Client: How does an antibody grip a site where a few hydrophobic side chains sit on strands, bordered by acidic loops? The target is ribonuclease P protein component 1.

Target sequence: MTDTINMPWISRILHITNSSDPTLEGISGLILNETKKTILIESEGKDLLLAKNIIQFTLDDDDDDEIDGKLVSQRPEDRINKKYRRN

Starting Fv: VH: QVQLVQSGAEVKKPGASVKVSCKAFGYTFTNYHIHWVRQAPGQGLEWVGWIYAKSGNTRYAQKFQGRVTMTRDTSISTAYMELSRLRSDDTAVYYCARNLTRSSPLGLAYWGQGTMVTVSS VL: DIQMTQSPSSVSASVGDRVTIACQASQSVIIVLNWYQQRPGKAPQLLIYKTSTLHSGVPSRFSGSGSGTDFTLTINSLQPEDFATYYCQQSFRLPQTFGGGTKLEIK

Folding the sequences together gives this model.
Amino acid sequence: MTDTINMPWISRILHITNSSDPTLEGISGLILNETKKTILIESEGKDLLLAKNIIQFTLDDDDDDEIDGKLVSQRPEDRINKKYRRN
Amino acid sequence: QVQLVQSGAEVKKPGASVKVSCKAFGYTFTNYHIHWVRQAPGQGLEWVGWIYAKSGNTRYAQKFQGRVTMTRDTSISTAYMELSRLRSDDTAVYYCARNLTRSSPLGLAYWGQGTMVTVSS
Amino acid sequence: DIQMTQSPSSVSASVGDRVTIACQASQSVIIVLNWYQQRPGKAPQLLIYKTSTLHSGVPSRFSGSGSGTDFTLTINSLQPEDFATYYCQQSFRLPQTFGGGTKLEIK
């Protein structure tokens, strides 16, 4: 089974569960693009550019795979192939 | 076991306000949205809005913007919906509901029993 | 706002029949489409989320399919407890919106 952290994210729905910017918490949007440090989402008719290092989030219906944006600050191609530690 | 328990039925006159409560049991209240959905007698379901319990952030359907206020008290795991300037067409059962997953728009898995609000002269 | 159109608005069927209910969105909701069952006097209950995933405890005679704008709920081998009203709901964009409902009645 491929972990969500190693899957392509474009066209998935991102759900912000926690953020150092509290106005972002609870917001969801469709992932349009990803860079090393950012995720671009379409939310409520507007584009939002999110810094990975200020959010924790889930994708689609995967409630068990909360992703810490600080840990995934790689280019998408590098993230998909990276081995992440599991405790 | 996840459970949402709502306050009792209300009868109001036009122009008044109503505040409905929704107490949550059996889960970490701050991890989820609480949605409010209403149903007029003999009619379908209408989404009113949601509140994210951790932050208190809200979103309302445009139809209710300016008349609805959603709040919560995390110390007692309770969400509230207040609707002001009531009209007879606000007569409905008001439900609170929790989303299936922590922050996902993936459907409303748990519902309160509903609160009938009747607006009449 | 995304409008959800359900058809038919009502259907009469017998125990054991196969019933199909359609739901059409005014713009794409990808697969973020949910189905609910509501018995008279009760709150709605989630049947299916994300188009085709059965919620826990829902019998396998219920199934969902579709994508984009066109979605279907199918009930195979209708049982007496299935006579209820069914709603689709998109939860992709705000405001979340419901179809007008389909009342399933015993013939």

Consultant: It has to cover the greasy patch while leaving the carboxylates either water or a polar partner. All structures and binding changes here are computed predictions, not laboratory measurements. Numbering is sequential along each chain, and binder residues are labelled heavy or light.

Client: What does heavy N57R + light R93G do in the first round?

Consultant: It is expected to reduce affinity sharply. In the starting design, heavy N57 hydrogen-bonds to the backbone of target P22 and E25, and light R93 forms a salt bridge with target E42. The variant cannot be placed reliably, so its contacts are unknown. The start remains the current lead.

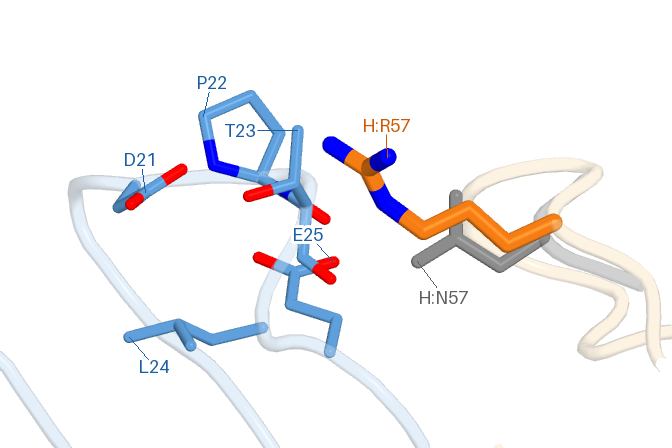
Heavy N57R is overlaid on the earlier pose, with the old side chain gray, the new one orange and target residues, including P22 and E25, blue. In every panel, a dashed line is a polar contact in that particular model; the description keeps to bonds found in a majority of the models.

Client: And heavy Y32L + heavy S104D?

Consultant: This is expected to reduce affinity greatly. Heavy Y32 only grazes target D63, as heavy S104 does target H15. An added carboxylate may suit this acidic surface poorly, but no dependable structure supports that inference.

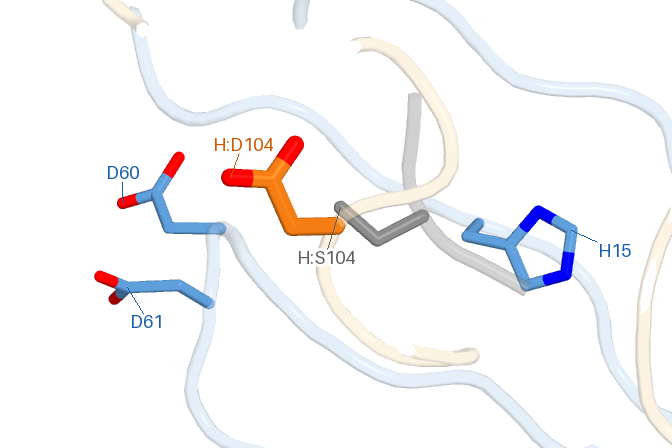
Heavy S104D is shown with target H15, D60 and D61.

Client: What about heavy S55D + light L94I?

Consultant: Affinity is expected to be much reduced. Heavy S55 lies near target P22 and E25, while light L94 rests against target E44. The new binding geometry is uncertain, though repulsion between the aspartate and target E25 is plausible.

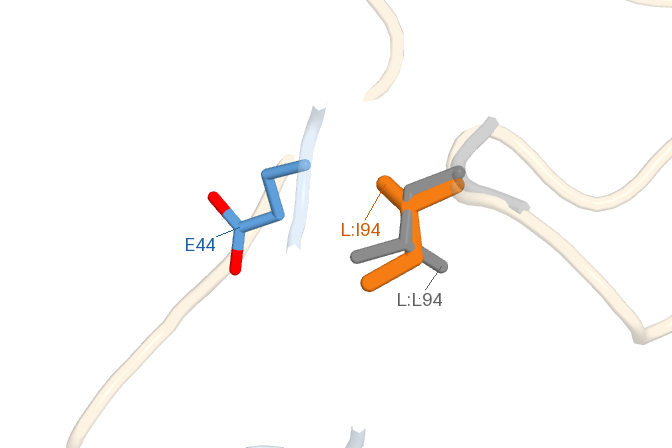
Light L94I is overlaid on the earlier pose beside target E44.

Client: How does heavy T101H + heavy R102I fare?

Consultant: The pair is expected to reduce affinity severely. Both original CDR-H3 residues touch target D63, and the arginine forms salt bridges with target D63 and E66. Isoleucine cannot pair with those charges, and the variant has no trustworthy placement.

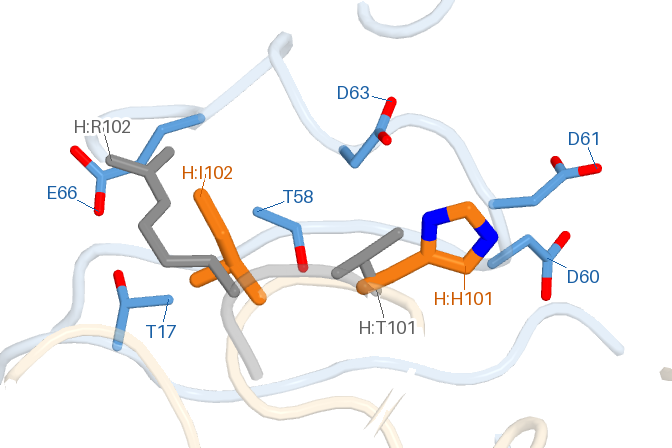
Heavy T101H + heavy R102I appears with target D61, D63 and E66.

Client: And heavy N57K + heavy T101G?

Consultant: That is also expected to reduce affinity greatly, leaving the start as the current lead. It replaces the amide that bonds to the backbone of target P22 and E25, and removes the side chain touching target D63. Where the variant would sit is unclear.

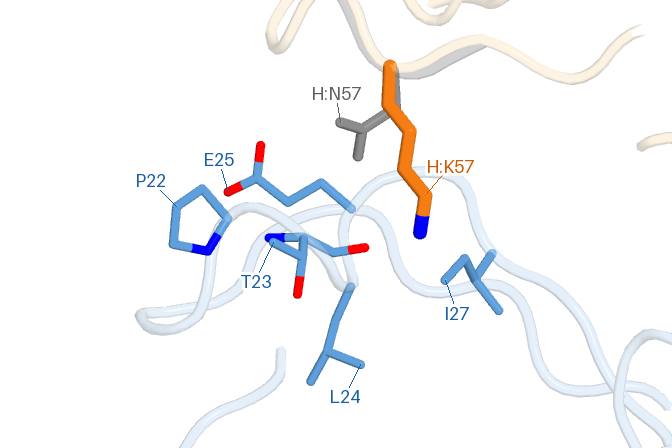
Heavy N57K is overlaid on the earlier pose near target P22 and E25.

Client: What happens with heavy T101G + light F92L?

Consultant: This is expected to enhance affinity greatly, and both changes enter the current lead. Light L92 meets target E42, whereas the phenylalanine lay against target L30. Heavy G101 only skims the acidic loop, but heavy L100 now reaches target D61, and heavy S103 and light K50 reach target I13. Heavy R102 gives up its salt bridge to target E66 and a hydrogen bond to the backbone of target D63.

Smaller side chains may let the loops settle differently. Neither change is isolated, and the same glycine fares badly alongside heavy N57K, so context seems to matter.

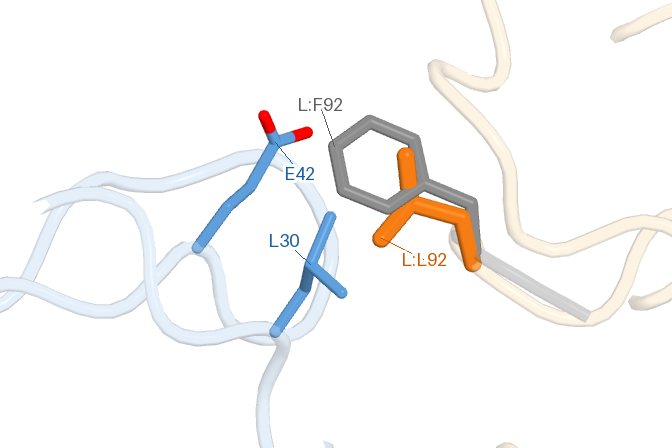
Light F92L is shown near target L30 and E42, with the old binder overlaid on the new pose.

Client: What about light V32I + light L94V?

Consultant: It is expected to reduce affinity, so it is set aside. Light I32 keeps target L30 and adds target I13, while light V94 still touches target E44. These contacts do not explain the decline.

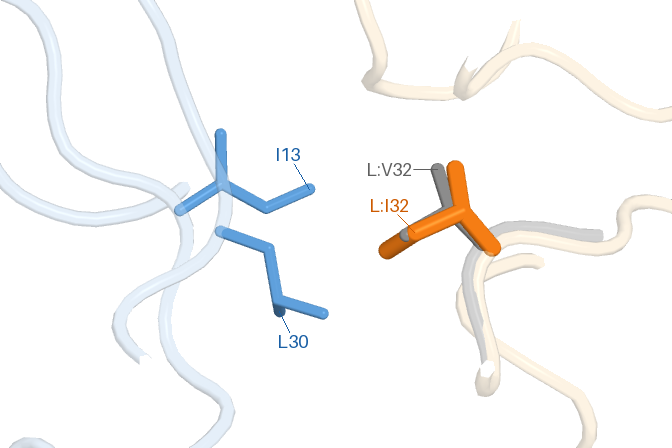
Light V32I appears beside target I13 and L30.

Client: And light I31Q + light Y49R?

Consultant: Affinity is expected to be reduced. Light R49, in the framework, gains a salt bridge to target D61, but light Q31 loses the isoleucine's contact with target L30. Light V32 also leaves that leucine, and light L92 leaves target E42. The lost packing may outweigh the new polar contacts.

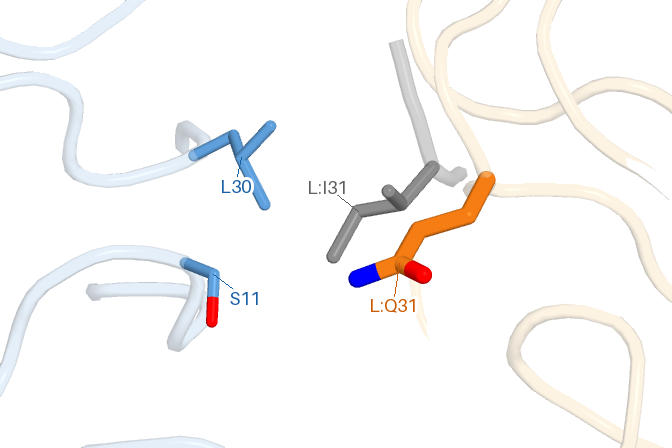
Light I31Q is shown with target S11 and L30.

Client: How does the round with heavy S55N + light I30K go?

Consultant: It is expected to enhance affinity, and both changes join the current lead. Light K30 preserves the contact with target L30, adds target L32 and forms a salt bridge with target E42. Lysine plausibly suits this border because its hydrocarbon stem covers leucines while its charged tip reaches the acid. Heavy N55 just brushes target E25, and heavy K54 gains a hydrogen bond to the backbone of target T17, so either change could contribute.

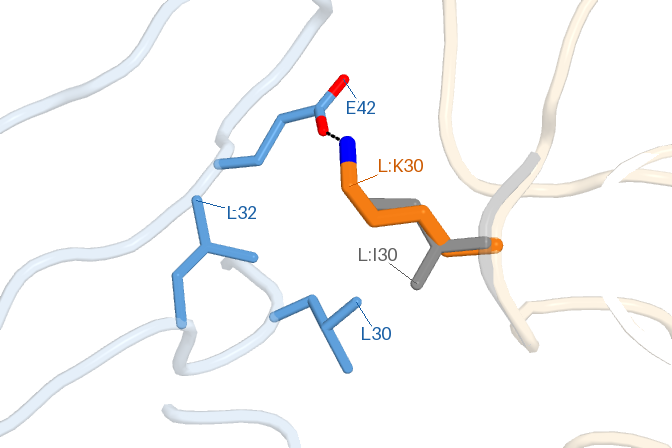
Light I30K appears with target L30, L32 and E42.

Client: What of heavy K54D + heavy L106F?

Consultant: Together they are expected to reduce affinity sharply. Heavy K54 pairs with target E25, which aspartate would probably repel. Heavy L106 fits against target I13 and D60, where a ring might be too bulky. Both ideas are tentative, since the variant lacks a reliable pose.

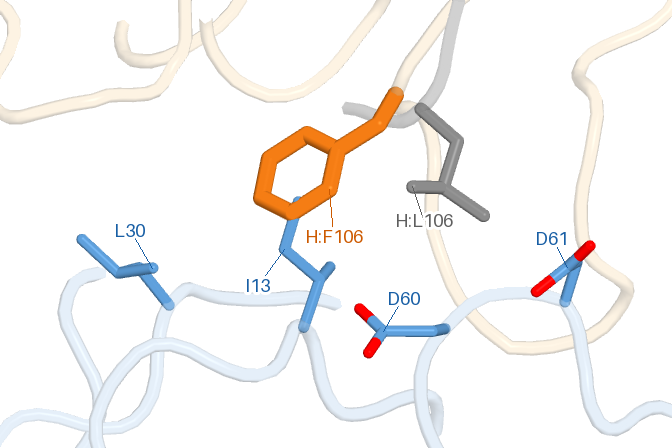
Heavy L106F is overlaid on the earlier pose near target I13 and D60.

Client: And light V32L + light R93Y?

Consultant: Affinity is expected to stay about the same, and the current lead stands. Light Y93 keeps contact with target G45 but loses the salt bridge to target E42. Light L32 adds target I13, and light L92 gains backbone hydrogen bonds with target E44 and G45. Gains and losses may cancel.

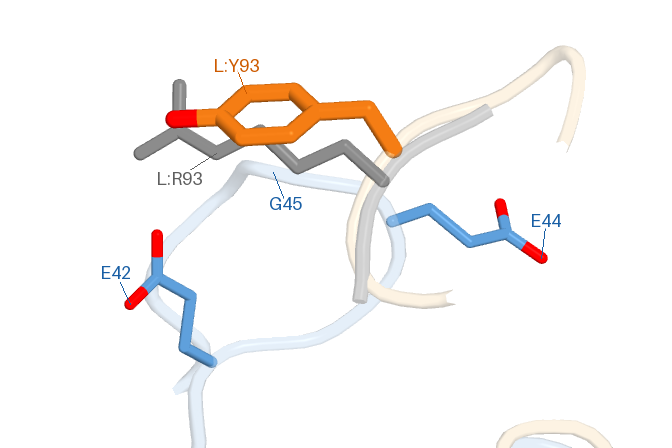
Light R93Y is shown with target E42, E44 and G45.

Client: What does heavy H33Y + heavy S103A do?

Consultant: The pair is expected to enhance affinity and is carried into the current lead. Heavy H33 only grazes the target at this stage, whereas the longer tyrosine hydrogen-bonds to the backbone of target G26. Heavy A103 trades the serine's packing against target I13 for glancing contacts with target I13, L14, H15 and S28. Reaching the strand backbone may be the benefit, though the alanine could share the credit.

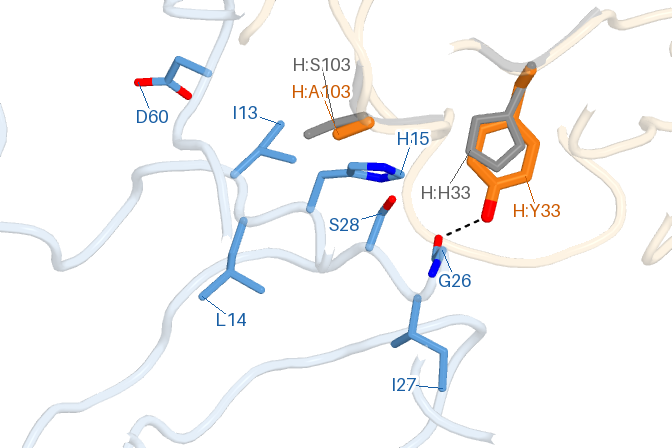
Heavy H33Y + heavy S103A appears with target I13, H15, G26 and S28.

Client: How about heavy S104P + light V32F?

Consultant: Affinity is expected to be greatly reduced. The backbone of heavy S104 hydrogen-bonds to target S28, and proline, which has no amide hydrogen, loses that bond. Heavy P105 also leaves target S28, and heavy R102 loses its bond to target H15, suggesting a disturbed CDR-H3. Light F32 touches target I13 as well as L30, without rescuing the pair.

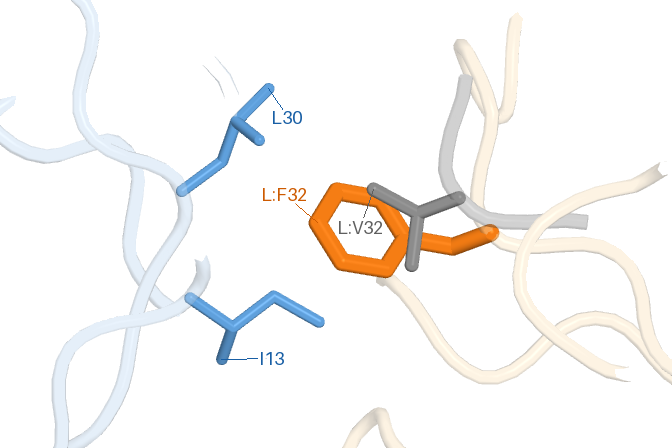
Light V32F is shown beside target I13 and L30.

Client: And heavy Y52K + heavy R59G?

Consultant: These CDR-H2 changes are expected to reduce affinity. Heavy Y52 hydrogen-bonds to target H15 and covers target E25 and G26, which lysine merely skims. Glycine removes the salt bridge from heavy R59 to target E44. Positive charge apparently needs the right placement, even on an acidic surface.

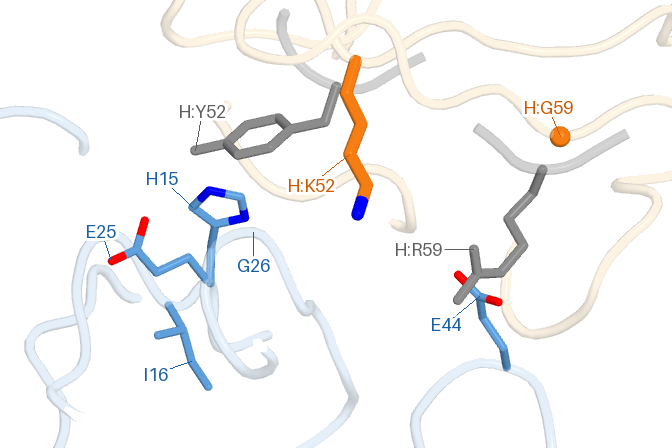
Heavy Y52K + heavy R59G appears with target H15, E25, G26 and E44.

Client: What about heavy G101H + heavy R102L?

Consultant: This is expected to reduce affinity severely. Heavy L102 keeps a backbone hydrogen bond to target D63 but loses the arginine's reach across target H15, T17 and T58. Heavy H101 presses against target D61 and D63, while heavy L100 and Y32 lose their respective contacts there, perhaps crowded out.

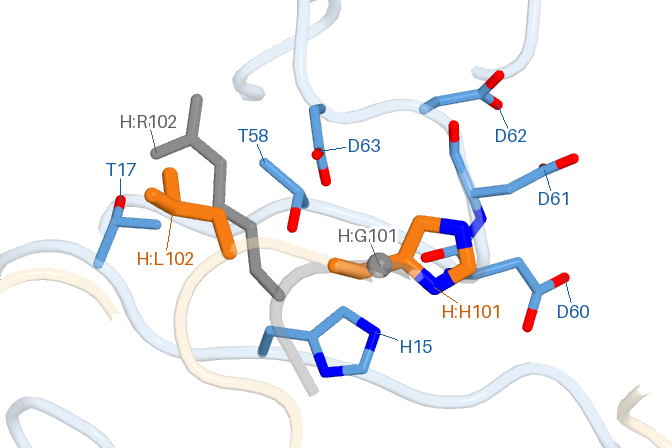
Heavy G101H + heavy R102L is shown with target H15, T17, T58, D61 and D63.

Client: And light V32Y + light L94Y?

Consultant: They are expected to reduce affinity greatly. Light Y32 adds hydrogen bonds to the backbone of target L30 and E42, and light Y94 still meets target E44. However, heavy S104 loses target S28, heavy Y52 loses target E25, and light K30 loses target L30. The larger rings may shift the whole Fv.

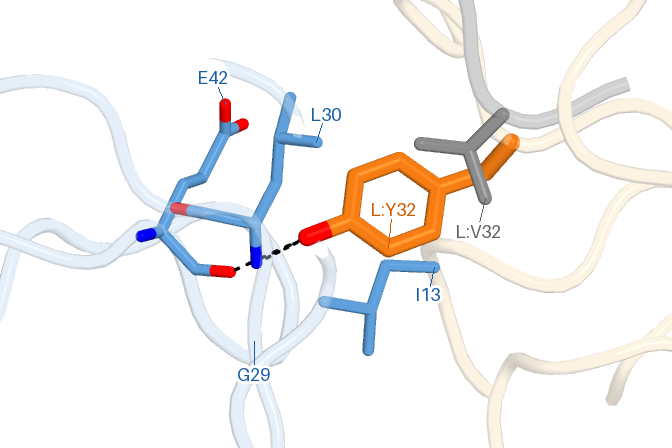
Light V32Y appears with target I13, G29, L30 and E42.

Client: Which design comes out best overall?

Consultant: It carries heavy H33Y + S55N + T101G + S103A and light I30K + F92L, a combination expected to enhance affinity greatly over the start, with a confidently modelled interface.

Final Fv: VH: QVQLVQSGAEVKKPGASVKVSCKAFGYTFTNYYIHWVRQAPGQGLEWVGWIYAKNGNTRYAQKFQGRVTMTRDTSISTAYMELSRLRSDDTAVYYCARNLGRASPLGLAYWGQGTMVTVSS VL: DIQMTQSPSSVSASVGDRVTIACQASQSVKIVLNWYQQRPGKAPQLLIYKTSTLHSGVPSRFSGSGSGTDFTLTINSLQPEDFATYYCQQSLRLPQTFGGGTKLEIK

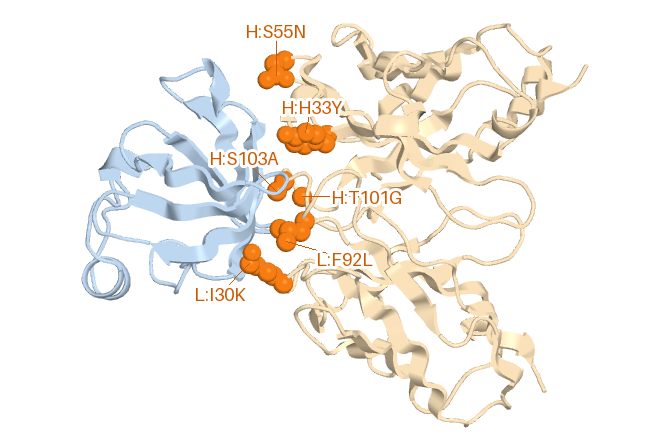
The whole final complex shows the target in pale blue and the binder in pale orange, with side chains that differ from the start as orange spheres.

Client: So what does this target want from a binder?

Consultant: Because the changes come in pairs, preferences at single positions are inferences. Along the strands, the predictions favor tyrosines at heavy 33 and 52, bonding to target G26 and H15. In CDR-H3 they favor small residues at heavy 101 and 103, arginine at heavy 102, and serine at heavy 104 with its backbone bonded to target S28.

Aliphatic side chains suit the hydrophobic patch, with heavy P105 and L106 on target I13, and light I31 and V32 on target L30. Around it, heavy K54, heavy R59, light K30 and light K50 pair with target E25, E44, E42 and D60 respectively, while light L92 and L94 rest against target E42 and E44.

The predictions disfavor pairs that add aspartates near the acidic loops, long cations at heavy 57, histidine at heavy 101, proline at heavy 104 or aromatic rings at light 32. They favor a compact hydrophobic center, intact backbone hydrogen bonds and positive charges placed where they can reach an acid.